The target is a bacterial UPF0033 domain-containing protein, with the sequence: MGLAGCKIDSVVDITGKICPYTVMEVRDALKGIETGQVLEVITDYKPAATESIPNFCQKKKYPVEVIENSDATFRLLIKKEE

The starting binder is a 118-residue nanobody, numbered sequentially along its chain: EVQLVESGGGLVQPGGSLRLSCAASGYSDGPDWNGWYRQAPGKGREFVAAIFSSGLTHYADSVKGRFTISRDNSKNTVYLQMNSLRAEDTAVYYCAAFSFDYDNGLYWGQGTQVTVSS

Folding the sequences together gives this model.
């Protein structure tokens, strides 16, 4: 799961949004990148960062890394597979 | 096709209670997320409450402590228990659902009217 060292191919900032708009925007952003590419997601909504987005990634079998920043915001790094 | 049908709306006095129901059909495994939104006349649609399939809940600040969202998975039905109702809770209440496996956006019900008036 060492995605933090990978090239970031796209960034989506969903700060200020709540579920399910958070997961919906992540899903839409992933449609815009190629298999093998990495999406960075920025959010301030903990249930999205720790539950809904990781659950989506698990269901799609996309590797995901969740990084909590000191200011209680989150970065998620998602690798698009298949 | 996924369909959501709300029920339980009506006229109630301030301080009263109502329980809204949202029955879902057309999901093979049920939705991953359910929510309630409301829309008062002349205003935009406002988030009220949500429940994840995990059981985690989230509420708008304006309803926290007064409303409770719950889900009966055996009936594929979501409930919104609305206590201590106020005039400002008057709105059409819409249930919504989202599934990770579907490429669609939110599915919406047709709405149920809640009116809080003396």
């Amino acid at each position: 799961m060492g995605l933090a060292g990978c090239k970031i191919d796209s960034v989506v900032d969903i700060t200020g949004k709540i579920c399910p708009y958070t997961v919906m925007e992540v899903r839409d952003a992933l449609k815009g990148i190629e298999t093998g590419q990495v999406l960075e997601v920025i959010t301030d909504y903990k249930p999205a960062a720790t539950e809904s987005i990781p659950n989506f990634c698990q269901k799609k079998k996309y590797p995901v890394e969740v990084i909590e920043n000191s200011d209680a915001t989150f970065r998620l790094l998602i690798k698009k597979e298949e | 096709e996924v369909q959501l049908v709300e029920s339980g709306g009506g006229l109630v006095q301030p301080g009263g209670s109502l329980r809204l129901s949202c029955a879902a059909s057309g999901y093979s495994d049920g939705p991953d997320w359910n929510g309630w939104y409301r829309q008062a006349p002349g205003k935009g649609r406002e988030f009220v409450a949500a429940i994840f399939s995990s059981g985690l809940t989230h509420y708008a600040d304006s309803v926290k402590g007064r409303f409770t969202i719950s889900r009966d998975n055996s009936k594929n039905t979501v409930y919104l228990q609305m206590n201590s109702l106020r005039a400002e809770d008057t709105a059409v209440y819409y249930c919504a659902a989202f599934s990770f496996d579907y490429d669609n956006g939110l599915y919406w019900g047709q709405g149920t009217q809640v009116t809080v008036s003396s």

The site is mostly helical. On the target, Cys19, Pro20, Tyr21, Val23, Met24 and Phe56 offer largely nonpolar surface, bordered by Arg27, Lys31, Glu51, Lys59 and Lys60. At the start, the binder's Trp33 (CDR1) covers Cys19 and Pro20, its CDR2 meets Glu51 and Ser52, and its CDR3 spans the surface from Pro20 to Lys59. All structures and effects on binding described here are computed, not measured.

## Step 1: L106A

Carrying L106A, the binder is predicted to bind about as well as the starting design, which is retained. Its Leu106, in CDR3, rests on the target's Pro20, Tyr21 and Met24, whereas alanine only grazes Pro20 and Met24. That packing appears dispensable, although a new contact between the binder's His58 and the target's Glu51 may compensate.

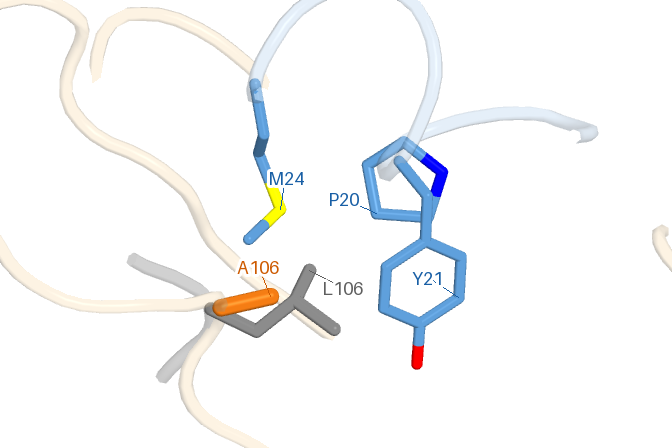
L106A, with the old side chain in gray, the new one in orange and the target's Pro20, Tyr21 and Met24 in blue. In every panel, a dashed line is a polar contact in that particular model; a bond that most other predictions lack is treated as absent in the text.

## Step 2: D103W + L106Y

With D103W + L106Y, the binder is expected to hold the target less firmly, and both are dropped. The binder's Asp103 lies at the edge of the target's Arg27 and Lys31, so tryptophan removes a negative charge near positive ones, while tyrosine adds bulk at 106. No reliable pose emerges, and either mutation could be responsible.

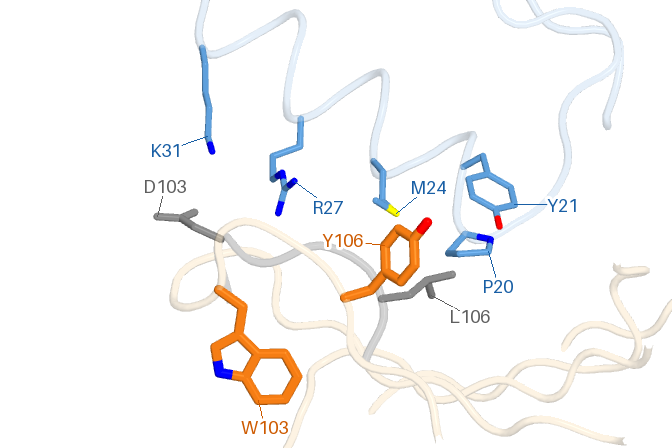
D103W + L106Y beside the target's Pro20, Tyr21, Met24, Arg27 and Lys31.

## Step 3: L56S + H58Y

Should L56S + H58Y be made, predicted recognition of the target improves, giving a new best design so far. In CDR2, Leu56 merely leans on the target's Glu51, while serine hydrogen-bonds to it, a more natural match for a carboxylate. The binder's His58 only brushes the target's Tyr45, but the larger tyrosine packs against both Tyr45 and Pro47. Either or both may explain the gain.

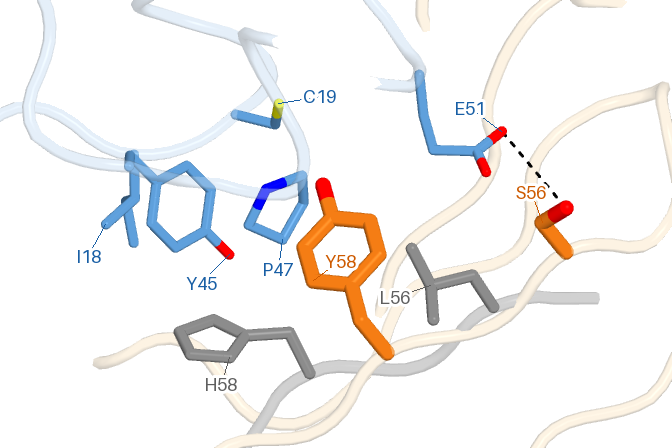
L56S + H58Y near the target's Tyr45, Pro47 and Glu51.

## Step 4: F52W + F100E + L106I

When F52W + F100E + L106I is introduced, the modelled complex is tighter, and this becomes the best design so far. The binder's Phe52 contacts the target's Glu51 and Ser52; tryptophan trades Glu51 for the nonpolar Val23. At binder position 100, glutamate keeps phenylalanine's contacts with the target's Val23 and Phe56 and turns packing against Lys59 into a salt bridge, taking over from the binder's Asp101. Ile106 regains the target's Pro20, which leucine lost in step 3.

The binder's Tyr58 also leaves the target's Tyr45 and replaces Ser56 as the hydrogen-bond partner of Glu51. With so much changing, no single mutation can be credited.

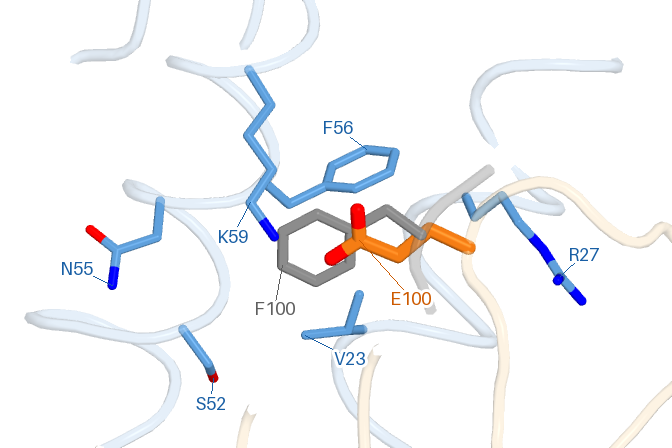
F100E among the target's Val23, Phe56 and Lys59.

## Step 5: W33F

Carrying W33F, the binder is predicted to bind worse than the best design so far, so Trp33 stays. Both rings sit on the target's Cys19 and Pro20, but the binder's Asn104 loses its backbone hydrogen bond to the target's Arg27. The smaller ring may subtly change how the loops sit in this design.

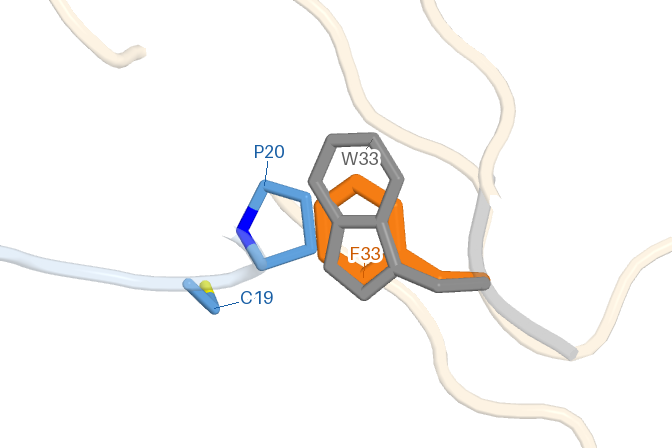
W33F against the target's Cys19 and Pro20.

## Step 6: W33K

With W33K, the computed hold on the target is far weaker, and the mutation is discarded. The variant cannot be placed with confidence. A flexible, charged lysine is probably a poor substitute for a flat ring over the target's Cys19 and Pro20.

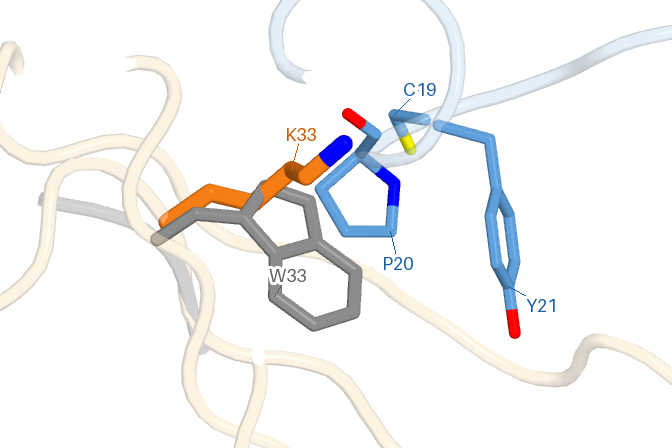
W33K laid onto the earlier design's pose, beside the target's Cys19, Pro20 and Tyr21.

## Step 7: W33F + I106M

Should W33F + I106M be made, recognition is expected to deteriorate sharply, so neither is kept. Phe33 still covers the target's Cys19 and Pro20. Met106 reaches Pro20 and Tyr21 but loses isoleucine's contact with Met24, and the binder's Ser99 loses a backbone hydrogen bond to the target's Arg27. The drop exceeds that of W33F alone, suggesting that the longer, more flexible methionine adds a cost.

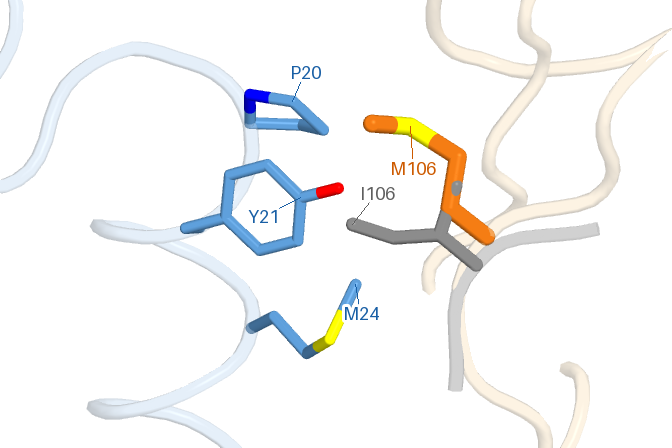
I106M beside the target's Pro20, Tyr21 and Met24.

## Step 8: Y58H + Y102S + I106P

When Y58H + Y102S + I106P is introduced, the predicted complex is much weaker, and the set is rejected. No dependable pose shows why. Histidine removes the tyrosine that engages the target's Pro47 and Glu51, serine shrinks a residue whose backbone binds Arg27, and proline may distort CDR3. This step cannot separate their effects.

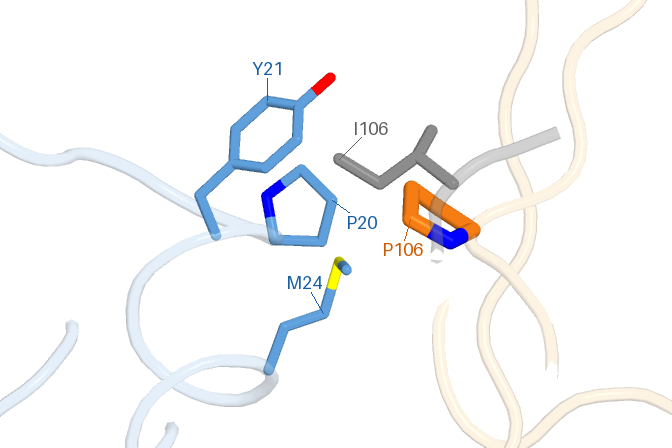
I106P near the target's Pro20, Tyr21 and Met24.

## Step 9: Y102F

Carrying Y102F, the binder is computed to bind worse than the best design so far, which stands. Residue 102 keeps its backbone hydrogen bond to the target's Arg27, but its neighbours rearrange. The binder's Glu100 switches from the target's Lys59 to Lys60, Asp103 loses its salt bridge to Lys31, and Asn104 lets go of Arg27. Removing the hydroxyl may unsettle the loop in these polar surroundings.

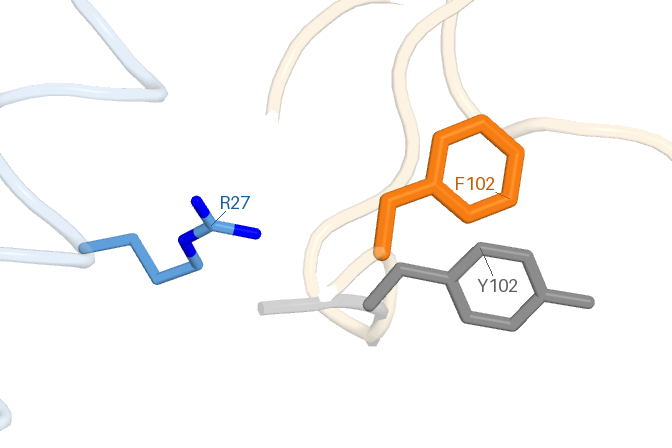
Y102F next to the target's Arg27.

## Step 10: I106V

With I106V, the binder is predicted to hold the target about as firmly, and Ile106 remains. Valine keeps the target's Tyr21 but falls short of Pro20 and Met24. As with alanine, a smaller nonpolar side chain seems to cost little here.

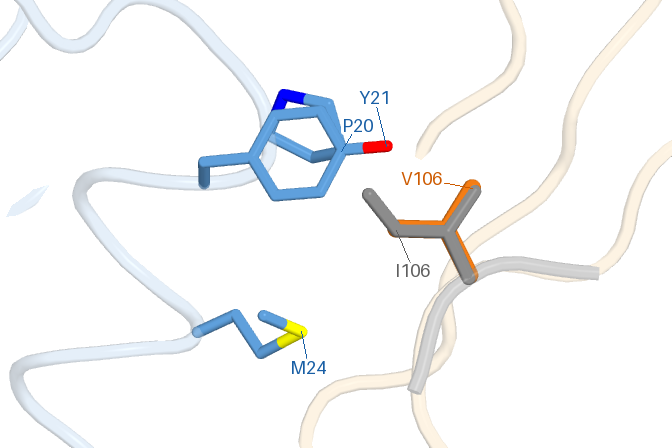
I106V facing the target's Pro20, Tyr21 and Met24.

## Step 11: D103E + I106D

Should D103E + I106D be made, modelled recognition deteriorates severely, and the pair is set aside. The pose is too uncertain to read. Glutamate preserves the charge that pairs with the target's Lys31, whereas aspartate brings a charge to the nonpolar Pro20, Tyr21 and Met24. Chemistry makes I106D the likelier cause, though it is not isolated.

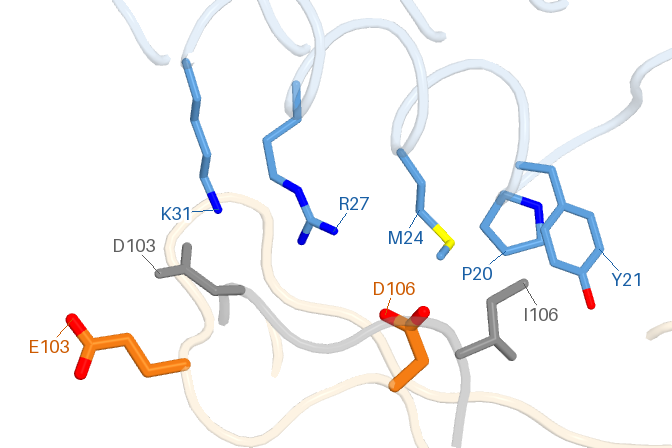
D103E + I106D near the target's Pro20, Tyr21, Met24, Arg27 and Lys31.

## Step 12: I106Y

When I106Y is introduced, the complex is expected to be far weaker, so isoleucine stays. No credible pose is found, but a large ring plausibly overfills the space against the target's Pro20, Tyr21 and Met24. Tyrosine here may also account for step 2.

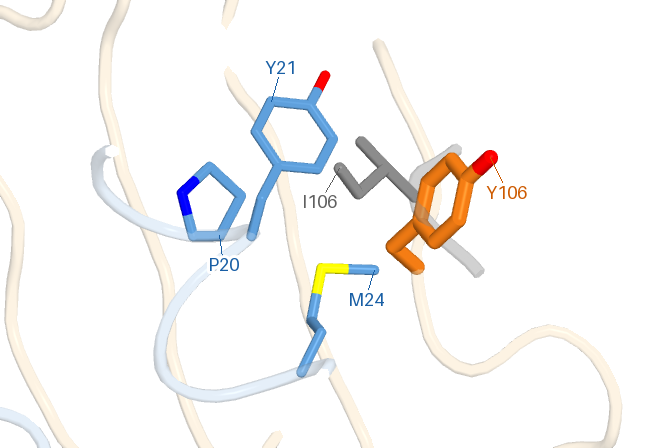
I106Y at the target's Pro20, Tyr21 and Met24.

## Step 13: D101H

Carrying D101H, the binder is predicted to bind far worse than the best design so far, and the mutation is dropped. The binder's Asp101 now forms a salt bridge with the target's Lys60, which histidine cannot reproduce. The variant has no well-defined pose, but the result suggests that this negative charge matters.

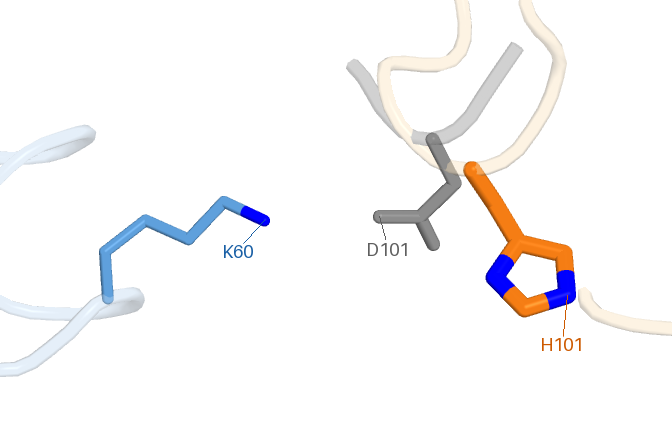
D101H near the target's Lys60.

## Step 14: D103A + N104A + I106L

With D103A + N104A + I106L, the modelled hold on the target is much less firm, and none is carried forward. The binder's placement becomes uncertain. Ala103 cannot pair with the target's Lys31, and Ala104 may alter the backbone that binds Arg27. Leucine serves at 106 in earlier designs, so suspicion falls more on the alanines.

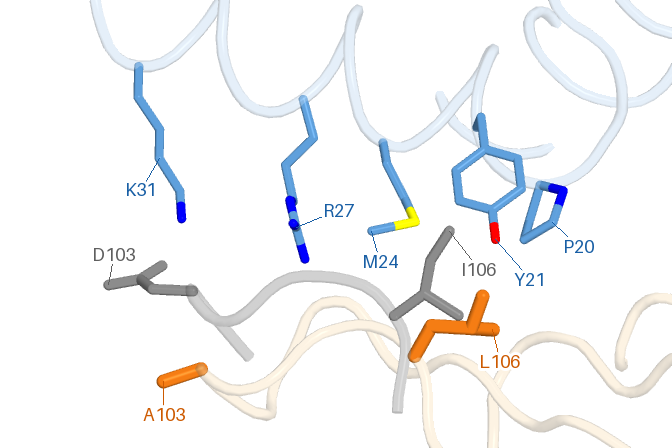
D103A + I106L beside the target's Pro20, Tyr21, Met24, Arg27 and Lys31.

## Step 15: Y102S

Should Y102S be made, recognition is predicted to improve, and this becomes the best design so far. The binder's Tyr102 makes a backbone hydrogen bond to the target's Arg27; serine keeps it and adds one to Lys31. A small polar residue may let the loop settle closer, while phenylalanine is neither small nor polar. The loss in step 8 therefore probably comes from the accompanying mutations.

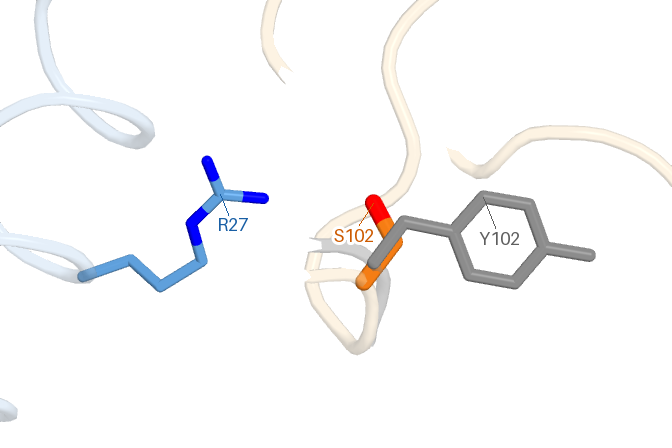
Y102S next to the target's Arg27.

## Step 16: D32N + W33F

When D32N + W33F is introduced, the computed complex is about as tight, and the best design so far is unchanged. The binder's Asp32, initially salt-bridged to the target's Lys59, now only skims it, as does asparagine. Phe33 keeps the target's Cys19 and Pro20. The contacts do not explain why W33F is tolerated here, though Asn32 or Ser102 may offset it.

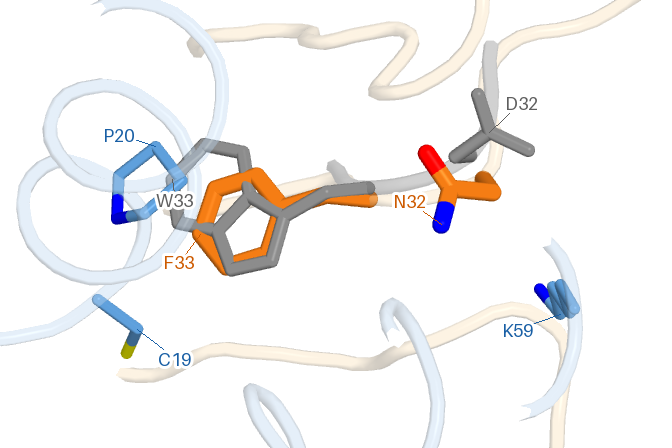
D32N + W33F near the target's Cys19, Pro20 and Lys59.

## Step 17: S28T + W33F + N104G

Carrying S28T + W33F + N104G, the binder is expected to bind worse than the best design so far, so these are not kept. Neither serine nor threonine at 28 makes lasting contact with the target. Phe33 retains the target's Cys19 and Pro20, and Gly104 retains the backbone bond to Arg27. The smaller ring or glycine's flexibility could be the cause, but the contacts leave this open.

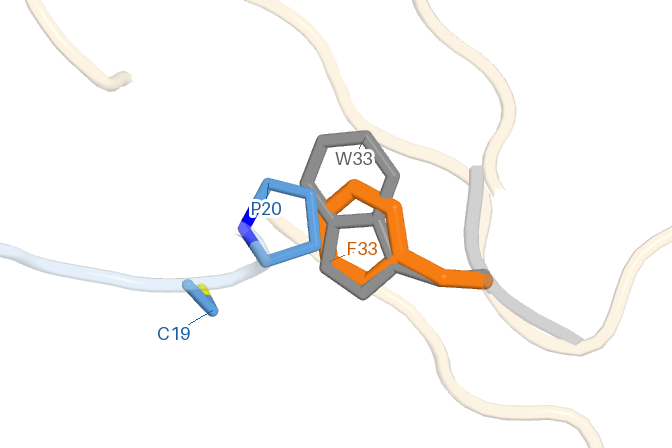
W33F over the target's Cys19 and Pro20.

## The resulting design

The best design overall comes from step 15 and carries F52W + L56S + H58Y + F100E + Y102S + I106 in place of Leu106. It is predicted to bind far better than the start, with moderate confidence in the modelled interface.

Its sequence is: EVQLVESGGGLVQPGGSLRLSCAASGYSDGPDWNGWYRQAPGKGREFVAAIWSSGSTYYADSVKGRFTISRDNSKNTVYLQMNSLRAEDTAVYYCAAFSEDSDNGIYWGQGTQVTVSS

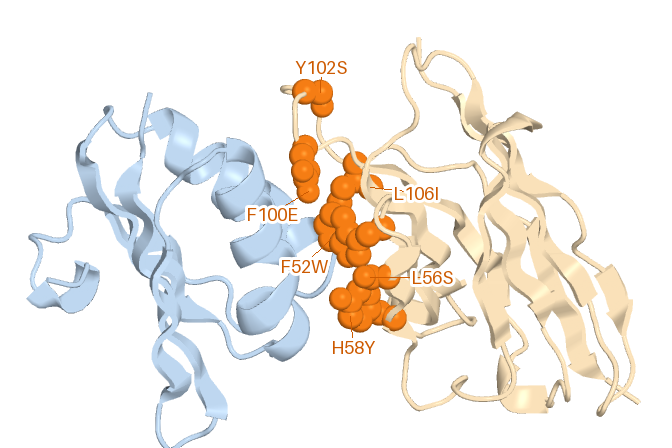
The whole final complex, with the target in pale blue, the binder in pale orange and side chains that differ from the start as orange spheres.

## What this target wants

The predictions favor aromatic cover for the target's nonpolar surface: the binder's Trp33 on Cys19 and Pro20, Trp52 on Val23, Tyr58 on Pro47 with a hydrogen bond to Glu51, and Phe98 across Pro20, Val23, Met24 and Arg27. From the framework, Phe47 packs on the target's Ile18 and Cys19, and Tyr37 hydrogen-bonds to the Cys19 backbone. Binder position 106 suits a compact aliphatic residue.

Along the target's basic edge, they favor an acidic CDR3, with Glu100, Asp101 and Asp103 pairing with Lys59, Lys60 and Lys31, respectively. The binder's backbone at 99, 102 and 104 holds the target's Arg27, and a small polar serine does best among the residues tried at 102.

The predictions argue against lysine at binder position 33, phenylalanine at 102, tyrosine at 106 and replacing Asp101 with histidine. Phenylalanine at 33 is at best neutral. Methionine, proline or aspartate at 106 and loss of the acid at 103 also look risky, though these appear only in combination with other mutations.